# Tuning a nanobody against head completion protein

The target is head completion protein: MTRQEELAAARAALHDLMTGKRVATVQKDGRRVEFTATSVSDLKKYIAELEVQTGMTQRRRGPAGFYV

The starting binder is a 122-residue nanobody: QVQLVESGGGLVQPGGSLRLSCAASGRLSFSEPGRVPAWFRQAPGQGLEAVATIYGGDSETYYADSVKGRFTISRDNSKNTLYLQMNSLRAEDTAVYYCAADRDLDTLEFYWGQGTLVTVSS

Predicted starting complex, target first:
């Protein structure tokens, strides 16, 4: 799975927990990882890590040197 | 002090449309990367249901299956305002709709608006 695909799956899992599902499952590195309401902070941290890895949390967007 | 103020609720016929707005004040930003502002609803006798979310950085959106294709979440960063466009309304969409904003980047604890009532009835 690409990092973009992992991000989309993790975001979908977060939404599932927000809609009231007790368990949301994410595929990570070929393994199934389960999240619940009590571990949702771990899921948010995972999403944040993936956002960095895919460039979504950079202080600039677009080609290097044009926006900074 | 963070405040969220919803508006736009009301009575509408089945098949109709409404647009809800949520204005944020204080130090809250709907566009901060990592934020997951959302619309929730609570129908009579039901728990809260997350209806739509929009991610702060890239505006990626997620919807409850019950509203996919009918509702659209969006935001206007210049007005610090979150929107929910509701089309093809059904009686089952009758609920109090709440704007919610996560309190920080590593939890799902929310600031809540007061709620706005949407009634879909003939």
């Amino acid at each position: 799975m690409t990092r973009q695909e992992e991000l989309a799956a993790a975001r979908a899992a977060l939404h599932d927990l927000m809609t009231g599902k007790r368990v949301a499952t994410v595929q990570k590195d070929g393994r199934r990882v389960e999240f619940t309401a009590t571990s949702v902070s771990d899921l948010k941290k995972y999403i944040a890590e993936l956002e960095v890895q895919t460039g979504m949390t950079q202080r600039r967007r677009g080609p290097a040197g044009f926006y900074v | 002090q963070v405040q969220l103020v919803e508006s736009g609720g009301g009575l509408v016929q089945p098949g109709g449309s409404l647009r809800l707005s949520c204005a944020a004040s204080g130090r809250l930003s709907f566009s901060e990367p990592g934020r997951v502002p959302a619309w929730f609803r609570q129908a009579p006798g039901q728990g809260l249901e997350a209806v739509a979310t929009i991610y702060g950085g890239d505006s990626e959106t997620y919807y409850a299956d019950s509203v996919k294709g009918r509702f659209t979440i969006s935001r206007d960063n210049s007005k610090n305002t979150l929107y929910l466009q509701m089309n093809s309304l059904r009686a089952e969409d009758t609920a109090v709709y709440y704007c919610a904003a996560d309190r920080d980047l590593d939890t799902l604890e929310f600031y809540w608006g007061q709620g706005t009532l949407v009634t879909v009835s003939s």

Residues are numbered sequentially along each chain, not by an antibody scheme. All structures and binding outcomes here are computed rather than measured.

The site is mostly helical. The target's Leu14, Met18 and Val40 offer a nonpolar surface, while its Arg11 and Lys44 form salt bridges with the binder's Asp58 and Asp102. Each candidate carries substitutions in the current lead, the best binder so far.

## Y62L

Tyr62 in CDR2 rests against the target's Arg11, Ala12 and His15 and hydrogen-bonds to its Ala8 backbone. Is Y62L a neutral change for predicted binding?

Yes, roughly neutral, and the lead stays. Leu62 touches only His15, and the binder's Ala50 leaves the target's Met18, suggesting that the lost contacts are dispensable here.

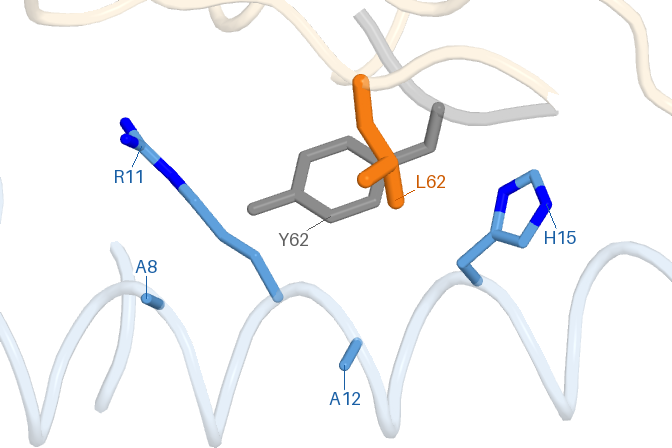
Y62L, with the old side chain gray, the new one orange, and target Ala8, Arg11, Ala12 and His15 blue. The close-ups each come from a single predicted structure, whose polar contacts are dashed; the discussion ignores those that don't recur across predictions.

## L105V and L108Y

In CDR3, Leu105 grazes the target's Lys44, while Leu108 lies against its Leu14, Met18, Val40 and Lys44. Is complex formation favoured or disfavoured by L105V with L108Y?

Favoured, in the prediction, and this becomes the current lead. Val105 gains a backbone hydrogen bond with Lys44, and Tyr108 keeps the leucine's partners. Either the bond or the broader ring could explain the gain.

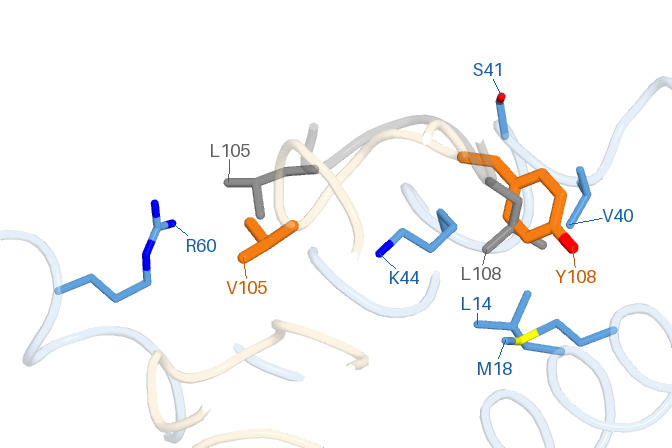
L105V and L108Y beside target Leu14, Met18, Val40 and Lys44.

## G56E

Gly56 in CDR2 has no persistent target contact. What happens to binding if we go with G56E?

Predicted binding gets much weaker, with no reliable placement of the binder. Lost contacts cannot explain this; the loop may need glycine's flexibility or small size.

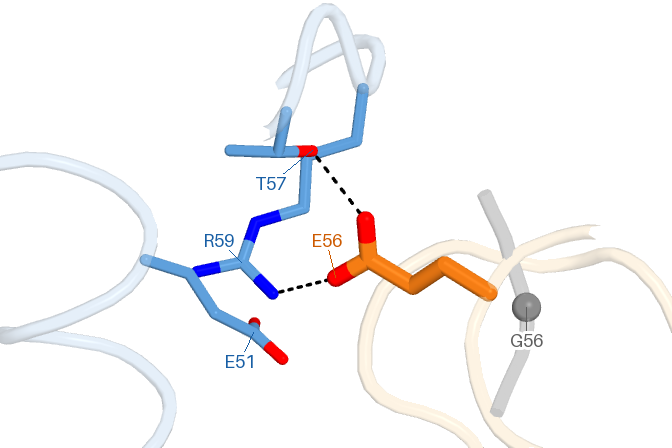
G56E with target Glu51, Thr57 and Arg59.

## G34N and Y55E

Gly34 in CDR1 brushes the target's Glu51, and Tyr55 in CDR2 leans on its Arg11. Are G34N and Y55E neutral together?

No, they are predicted to be highly detrimental, leaving the binding arrangement uncertain. Losing either the flexible glycine or the aromatic ring could be responsible.

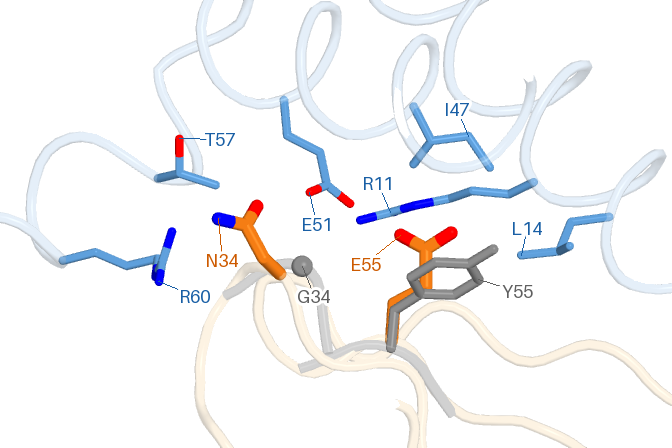
G34N and Y55E overlaid on the lead's pose, with target Arg11 and Glu51.

## G34D and Y55L

Here the glycine near the target's Glu51 becomes aspartate, and the tyrosine against its Arg11 becomes leucine. Is complex formation favoured or disfavoured?

Strongly disfavoured in the model, which finds no convincing complex. Aspartate might repel Glu51, and leucine lacks a flat face to lay against arginine.

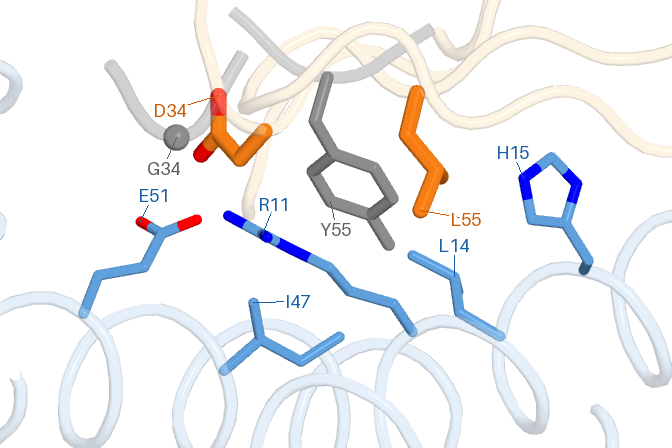
G34D and Y55L with target Arg11, Leu14 and Glu51.

## Y55D and Y108Q

Tyr55 meets the target's Arg11, and Tyr108 covers its Leu14, Met18, Val40 and Lys44. What happens to binding with Y55D and Y108Q?

It is expected to weaken sharply, and no dependable contacts emerge. Two rings give way to smaller polar groups, probably sacrificing packing at one or both positions.

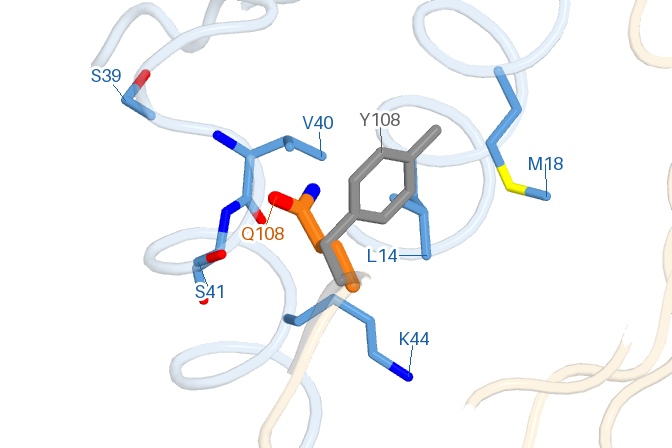
Y108Q overlaid on the lead's pose, with target Leu14, Met18, Val40 and Lys44.

## D58L and Y108K

Asp58 in CDR2 pairs with the target's Arg11 and touches its Met56, while Tyr108 covers the nonpolar patch. Is D58L with Y108K a neutral change?

No, computed binding suffers greatly, and the binder's position is unresolved. Leucine cannot form the salt bridge, and lysine brings positive charge toward the target's Lys44; either could be costly.

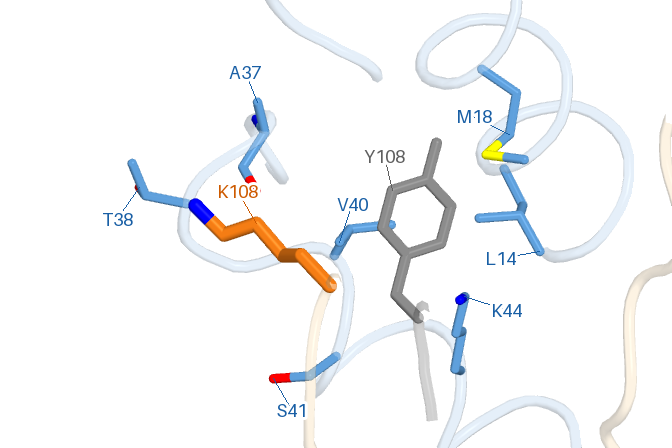
Y108K with target Leu14, Met18, Val40 and Lys44.

## Y62S and T107D

Tyr62 contacts the target's Ala8, Arg11, Ala12 and His15, and Thr107 in CDR3 shares a backbone hydrogen bond with its Lys44. Do Y62S and T107D favour or disfavour the complex?

They are predicted to disfavour it, and its geometry is doubtful. Leucine was tolerated at position 62, so perhaps serine is too small or polar, or Asp107 disturbs its loop.

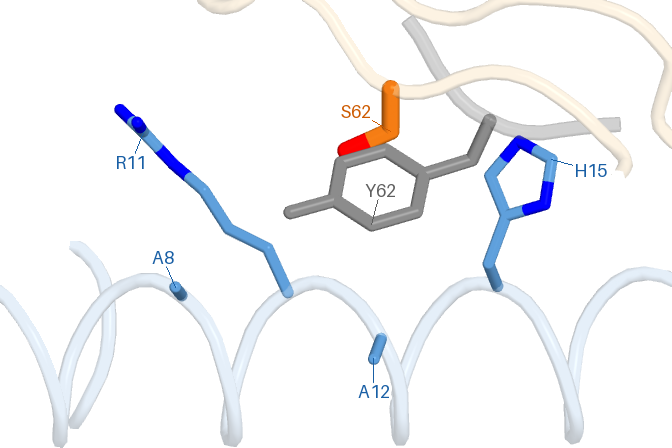
Y62S with target Ala8, Arg11, Ala12 and His15.

## G34D and Y55W

Gly34 sits just within reach of the target's Glu51, and Tyr55 lies on its Arg11. What happens if we choose G34D and Y55W?

Modelled binding falls steeply, without a trustworthy structure. Keeping an aromatic ring is not enough in this pair: tryptophan may be too bulky, or Asp34 may do the harm.

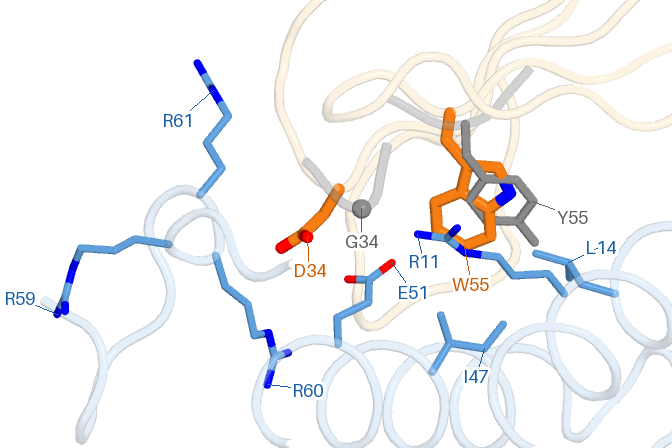
G34D and Y55W with target Arg11, Glu51 and Arg59.

## G34S and Y108L

Gly34 skims the target's Glu51, while Tyr108 occupies the patch around its Met18. Is it neutral to combine G34S with a return to Leu108?

No, the predicted loss is large, and no clear binding mode appears. Leu108 was compatible with the starting interface, so suspicion falls on serine, although this pair does not isolate it.

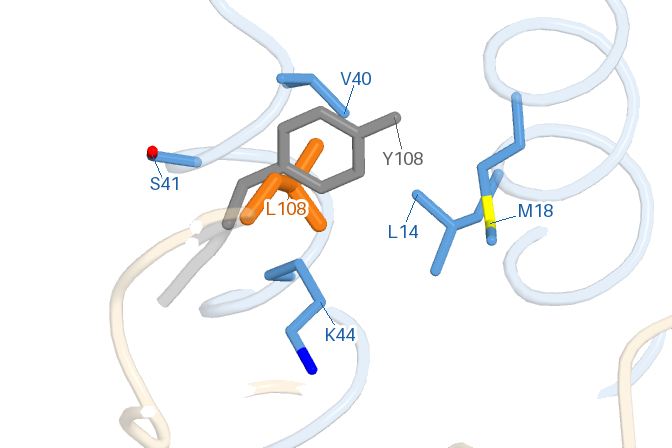
Y108L overlaid on the lead's pose, with target Leu14, Met18 and Val40.

## S29F and P37I

Neither Ser29 nor Pro37, both in CDR1, keeps contact with the target. Is complex formation favoured or disfavoured by S29F and P37I?

Strongly favoured, by computation, and both join the current lead. Neither new residue makes a lasting contact either. However, the binder's Val36 now meets the target's Met18, and Thr53 trades Met18 for a hydrogen bond to the target's His15, while Val105 loses its bond with Lys44. One or both substitutions may reshape CDR1, perhaps by lifting proline's backbone constraint.

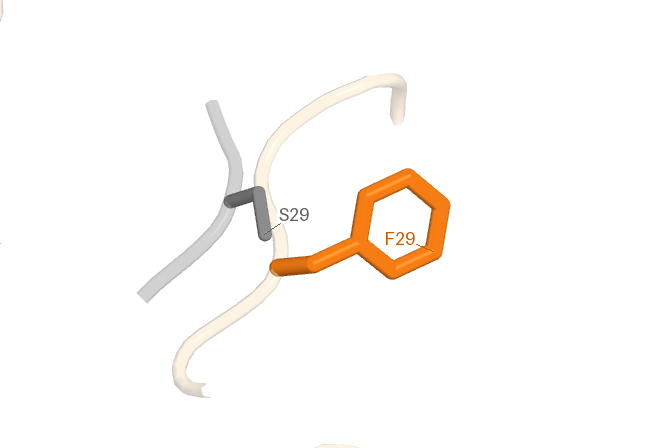
S29F, with no target residue near enough to draw.

## Y55Q and D102E

Tyr55 rests on the target's Arg11, and Asp102 in CDR3 pairs with its Lys44. What happens to binding with Y55Q and D102E?

It is predicted to become far weaker, with no credible docking. Glutamate keeps the charge, so its extra length or the missing ring at 55 may be the trouble.

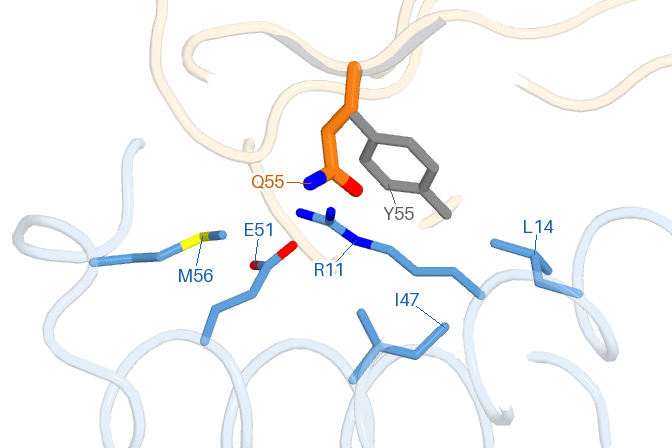
Y55Q overlaid on the lead's pose, with target Arg11, Leu14 and Ile47.

## D102P and Y108R

Asp102 and Tyr108 both meet the target's Lys44, and the tyrosine also covers the nonpolar patch. Are D102P and Y108R neutral for binding?

No, they are very damaging in the model, which cannot place the binder reliably. Removing an acid and adding a base probably suits Lys44 poorly, and proline may distort CDR3.

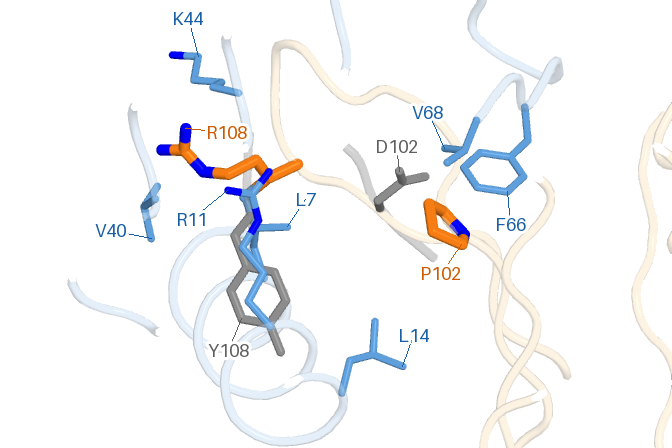
D102P and Y108R with target Leu14, Val40 and Lys44.

## D102Q and D104E

Asp102 holds the target's Lys44 through a salt bridge, and Asp104 through a backbone hydrogen bond. Is the complex favoured or disfavoured by D102Q and D104E?

Heavily disfavoured, according to the prediction, with contacts too uncertain to read. Glutamine's lack of charge is a plausible cause, though the longer Glu104 may contribute.

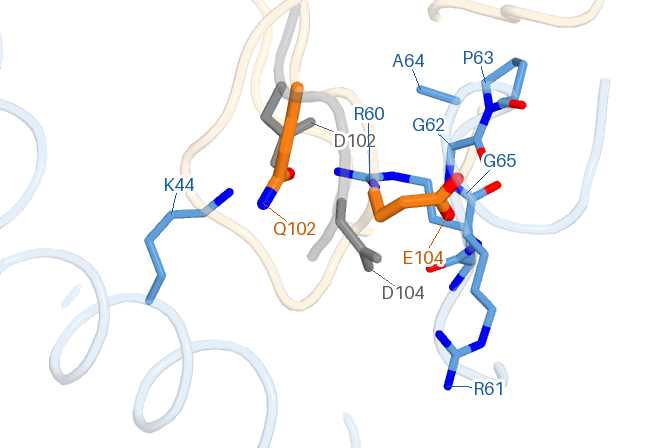
D102Q and D104E overlaid on the lead's pose, with target Lys44, Arg60 and Arg61.

## R35G

Arg35 in CDR1 has no stable partner on the target. What happens to binding if we go with R35G?

Predicted binding gets weaker. Gly35 also lacks a partner, but the binder shifts: its Pro33 and Gly34 gain contacts with the target's Ala48, Val52 and Glu51, while its Val36, Glu49 and Thr53 lose Met18, Thr19 and His15, respectively. Arginine may help hold the loop's shape.

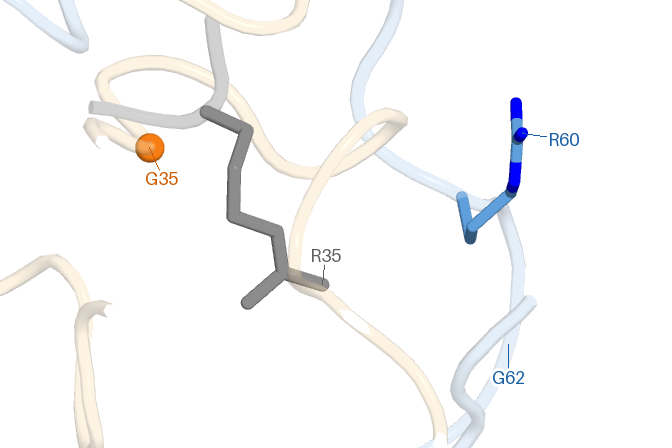
R35G with target Arg60 and Gly62.

## R35Y and D58S

Arg35 makes no regular target contact, whereas Asp58 engages the target's Arg11 and Met56. Is R35Y with D58S neutral?

No, it is expected to be severely detrimental, and no well-defined complex results. Serine gives up the salt bridge, but replacing Arg35 could also unsettle CDR1.

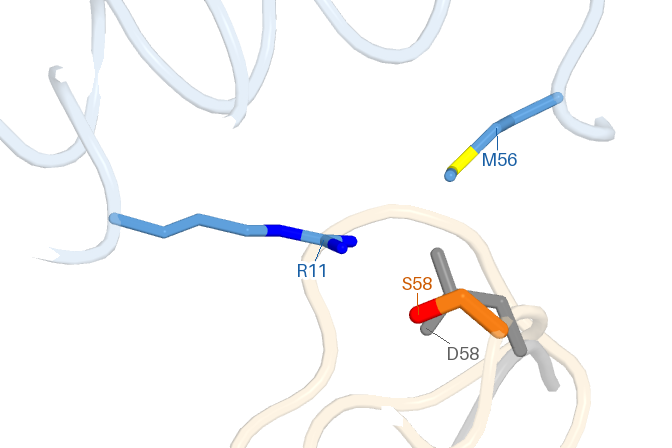
D58S overlaid on the lead's pose, with target Arg11 and Met56.

## E60A

Glu60 in CDR2 only grazes the target's Arg11. Is complex formation favoured or disfavoured by E60A?

Favoured in the model, so Ala60 enters the current lead. It too only grazes Arg11, while the binder's Ala50 gains contact with the target's Thr19. The local contacts do not explain the improvement.

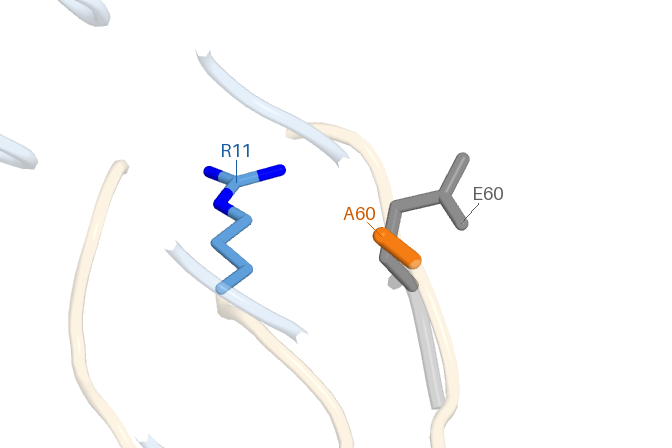
E60A beside target Arg11.

## G34D

In the current lead, Gly34 shares a backbone hydrogen bond with the target's Arg59. What happens to binding with G34D alone?

Computed binding gets much weaker. Asp34 gains packing, a hydrogen bond and a salt bridge with the target's Arg61, but lies near its negatively charged Glu51. The binder's Arg35 and Asp102 also lose Arg59. Repulsion and loop rearrangement probably outweigh the new bonds, so the earlier losses involving G34D cannot simply be blamed on position 55.

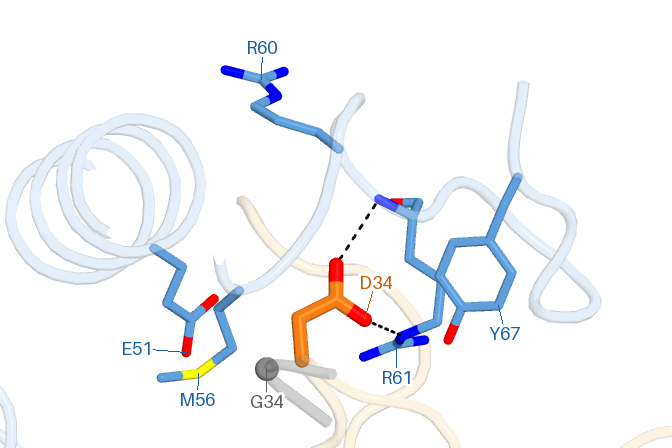
G34D with target Glu51, Arg60 and Arg61.

## R27M and P33Y

In CDR1, Arg27 has no consistent target contact, and Pro33 lightly touches the target's Met56, Thr57 and Arg59. Are R27M and P33Y neutral together?

No, they are predicted to be strongly detrimental. Met27 stays unengaged, while Tyr33 presses against the target's Glu51, Met56 and Thr57, and CDR3 gains contacts with its Lys44. However, the binder's Gly34 and Arg35 lose Arg59, suggesting that the added packing comes at the cost of a better loop arrangement.

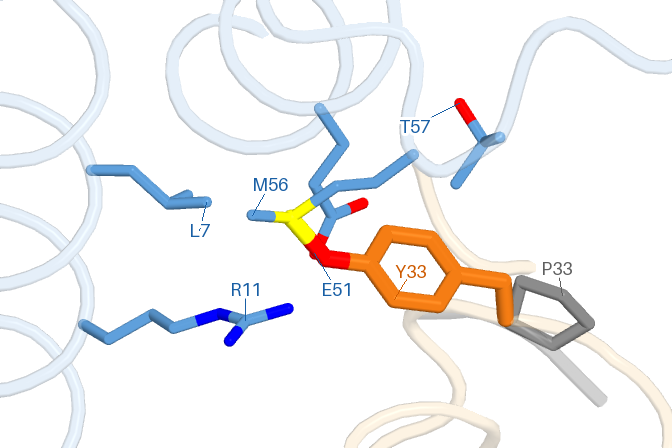
P33Y with target Glu51, Met56 and Thr57.

## What this target wants from a binder

The best design carries S29F, P37I, E60A, L105V and L108Y, and is predicted to bind far better than the start: QVQLVESGGGLVQPGGSLRLSCAASGRLFFSEPGRVIAWFRQAPGQGLEAVATIYGGDSATYYADSVKGRFTISRDNSKNTLYLQMNSLRAEDTAVYYCAADRDVDTYEFYWGQGTLVTVSS

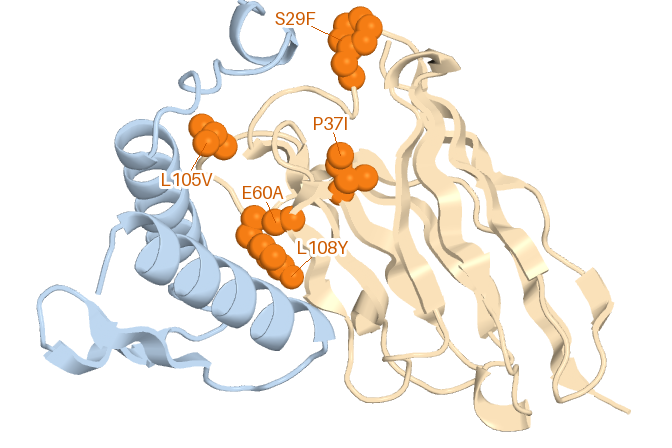
The final complex, with the target pale blue, the binder pale orange and the substituted side chains as orange spheres.

The predictions favour nonpolar and aromatic cover around the target's Met18, supplied by the binder's Val36, Phe40, Ala50, Tyr108 and Phe110. They also favour binder acids facing the target's bases: Asp58 with Arg11, Asp102 with Lys44 and Arg59, and Asp106 with Arg61. The binder's Tyr55 and Tyr62 lie against Arg11. Position 62 tolerates leucine, whereas every candidate replacing Tyr55 fares badly, though always alongside a second substitution.

Loop shape appears to matter too. In the binder, the predictions favour keeping Gly34, Arg35 and Gly56, combining Phe29 with Ile37, and placing alanine at 60. They argue against aspartate at 34 and glutamate at 56 and, less directly, against positive charge at 108 or replacing Asp58 and Asp102. New contacts seem worthwhile only when they preserve the wider interface.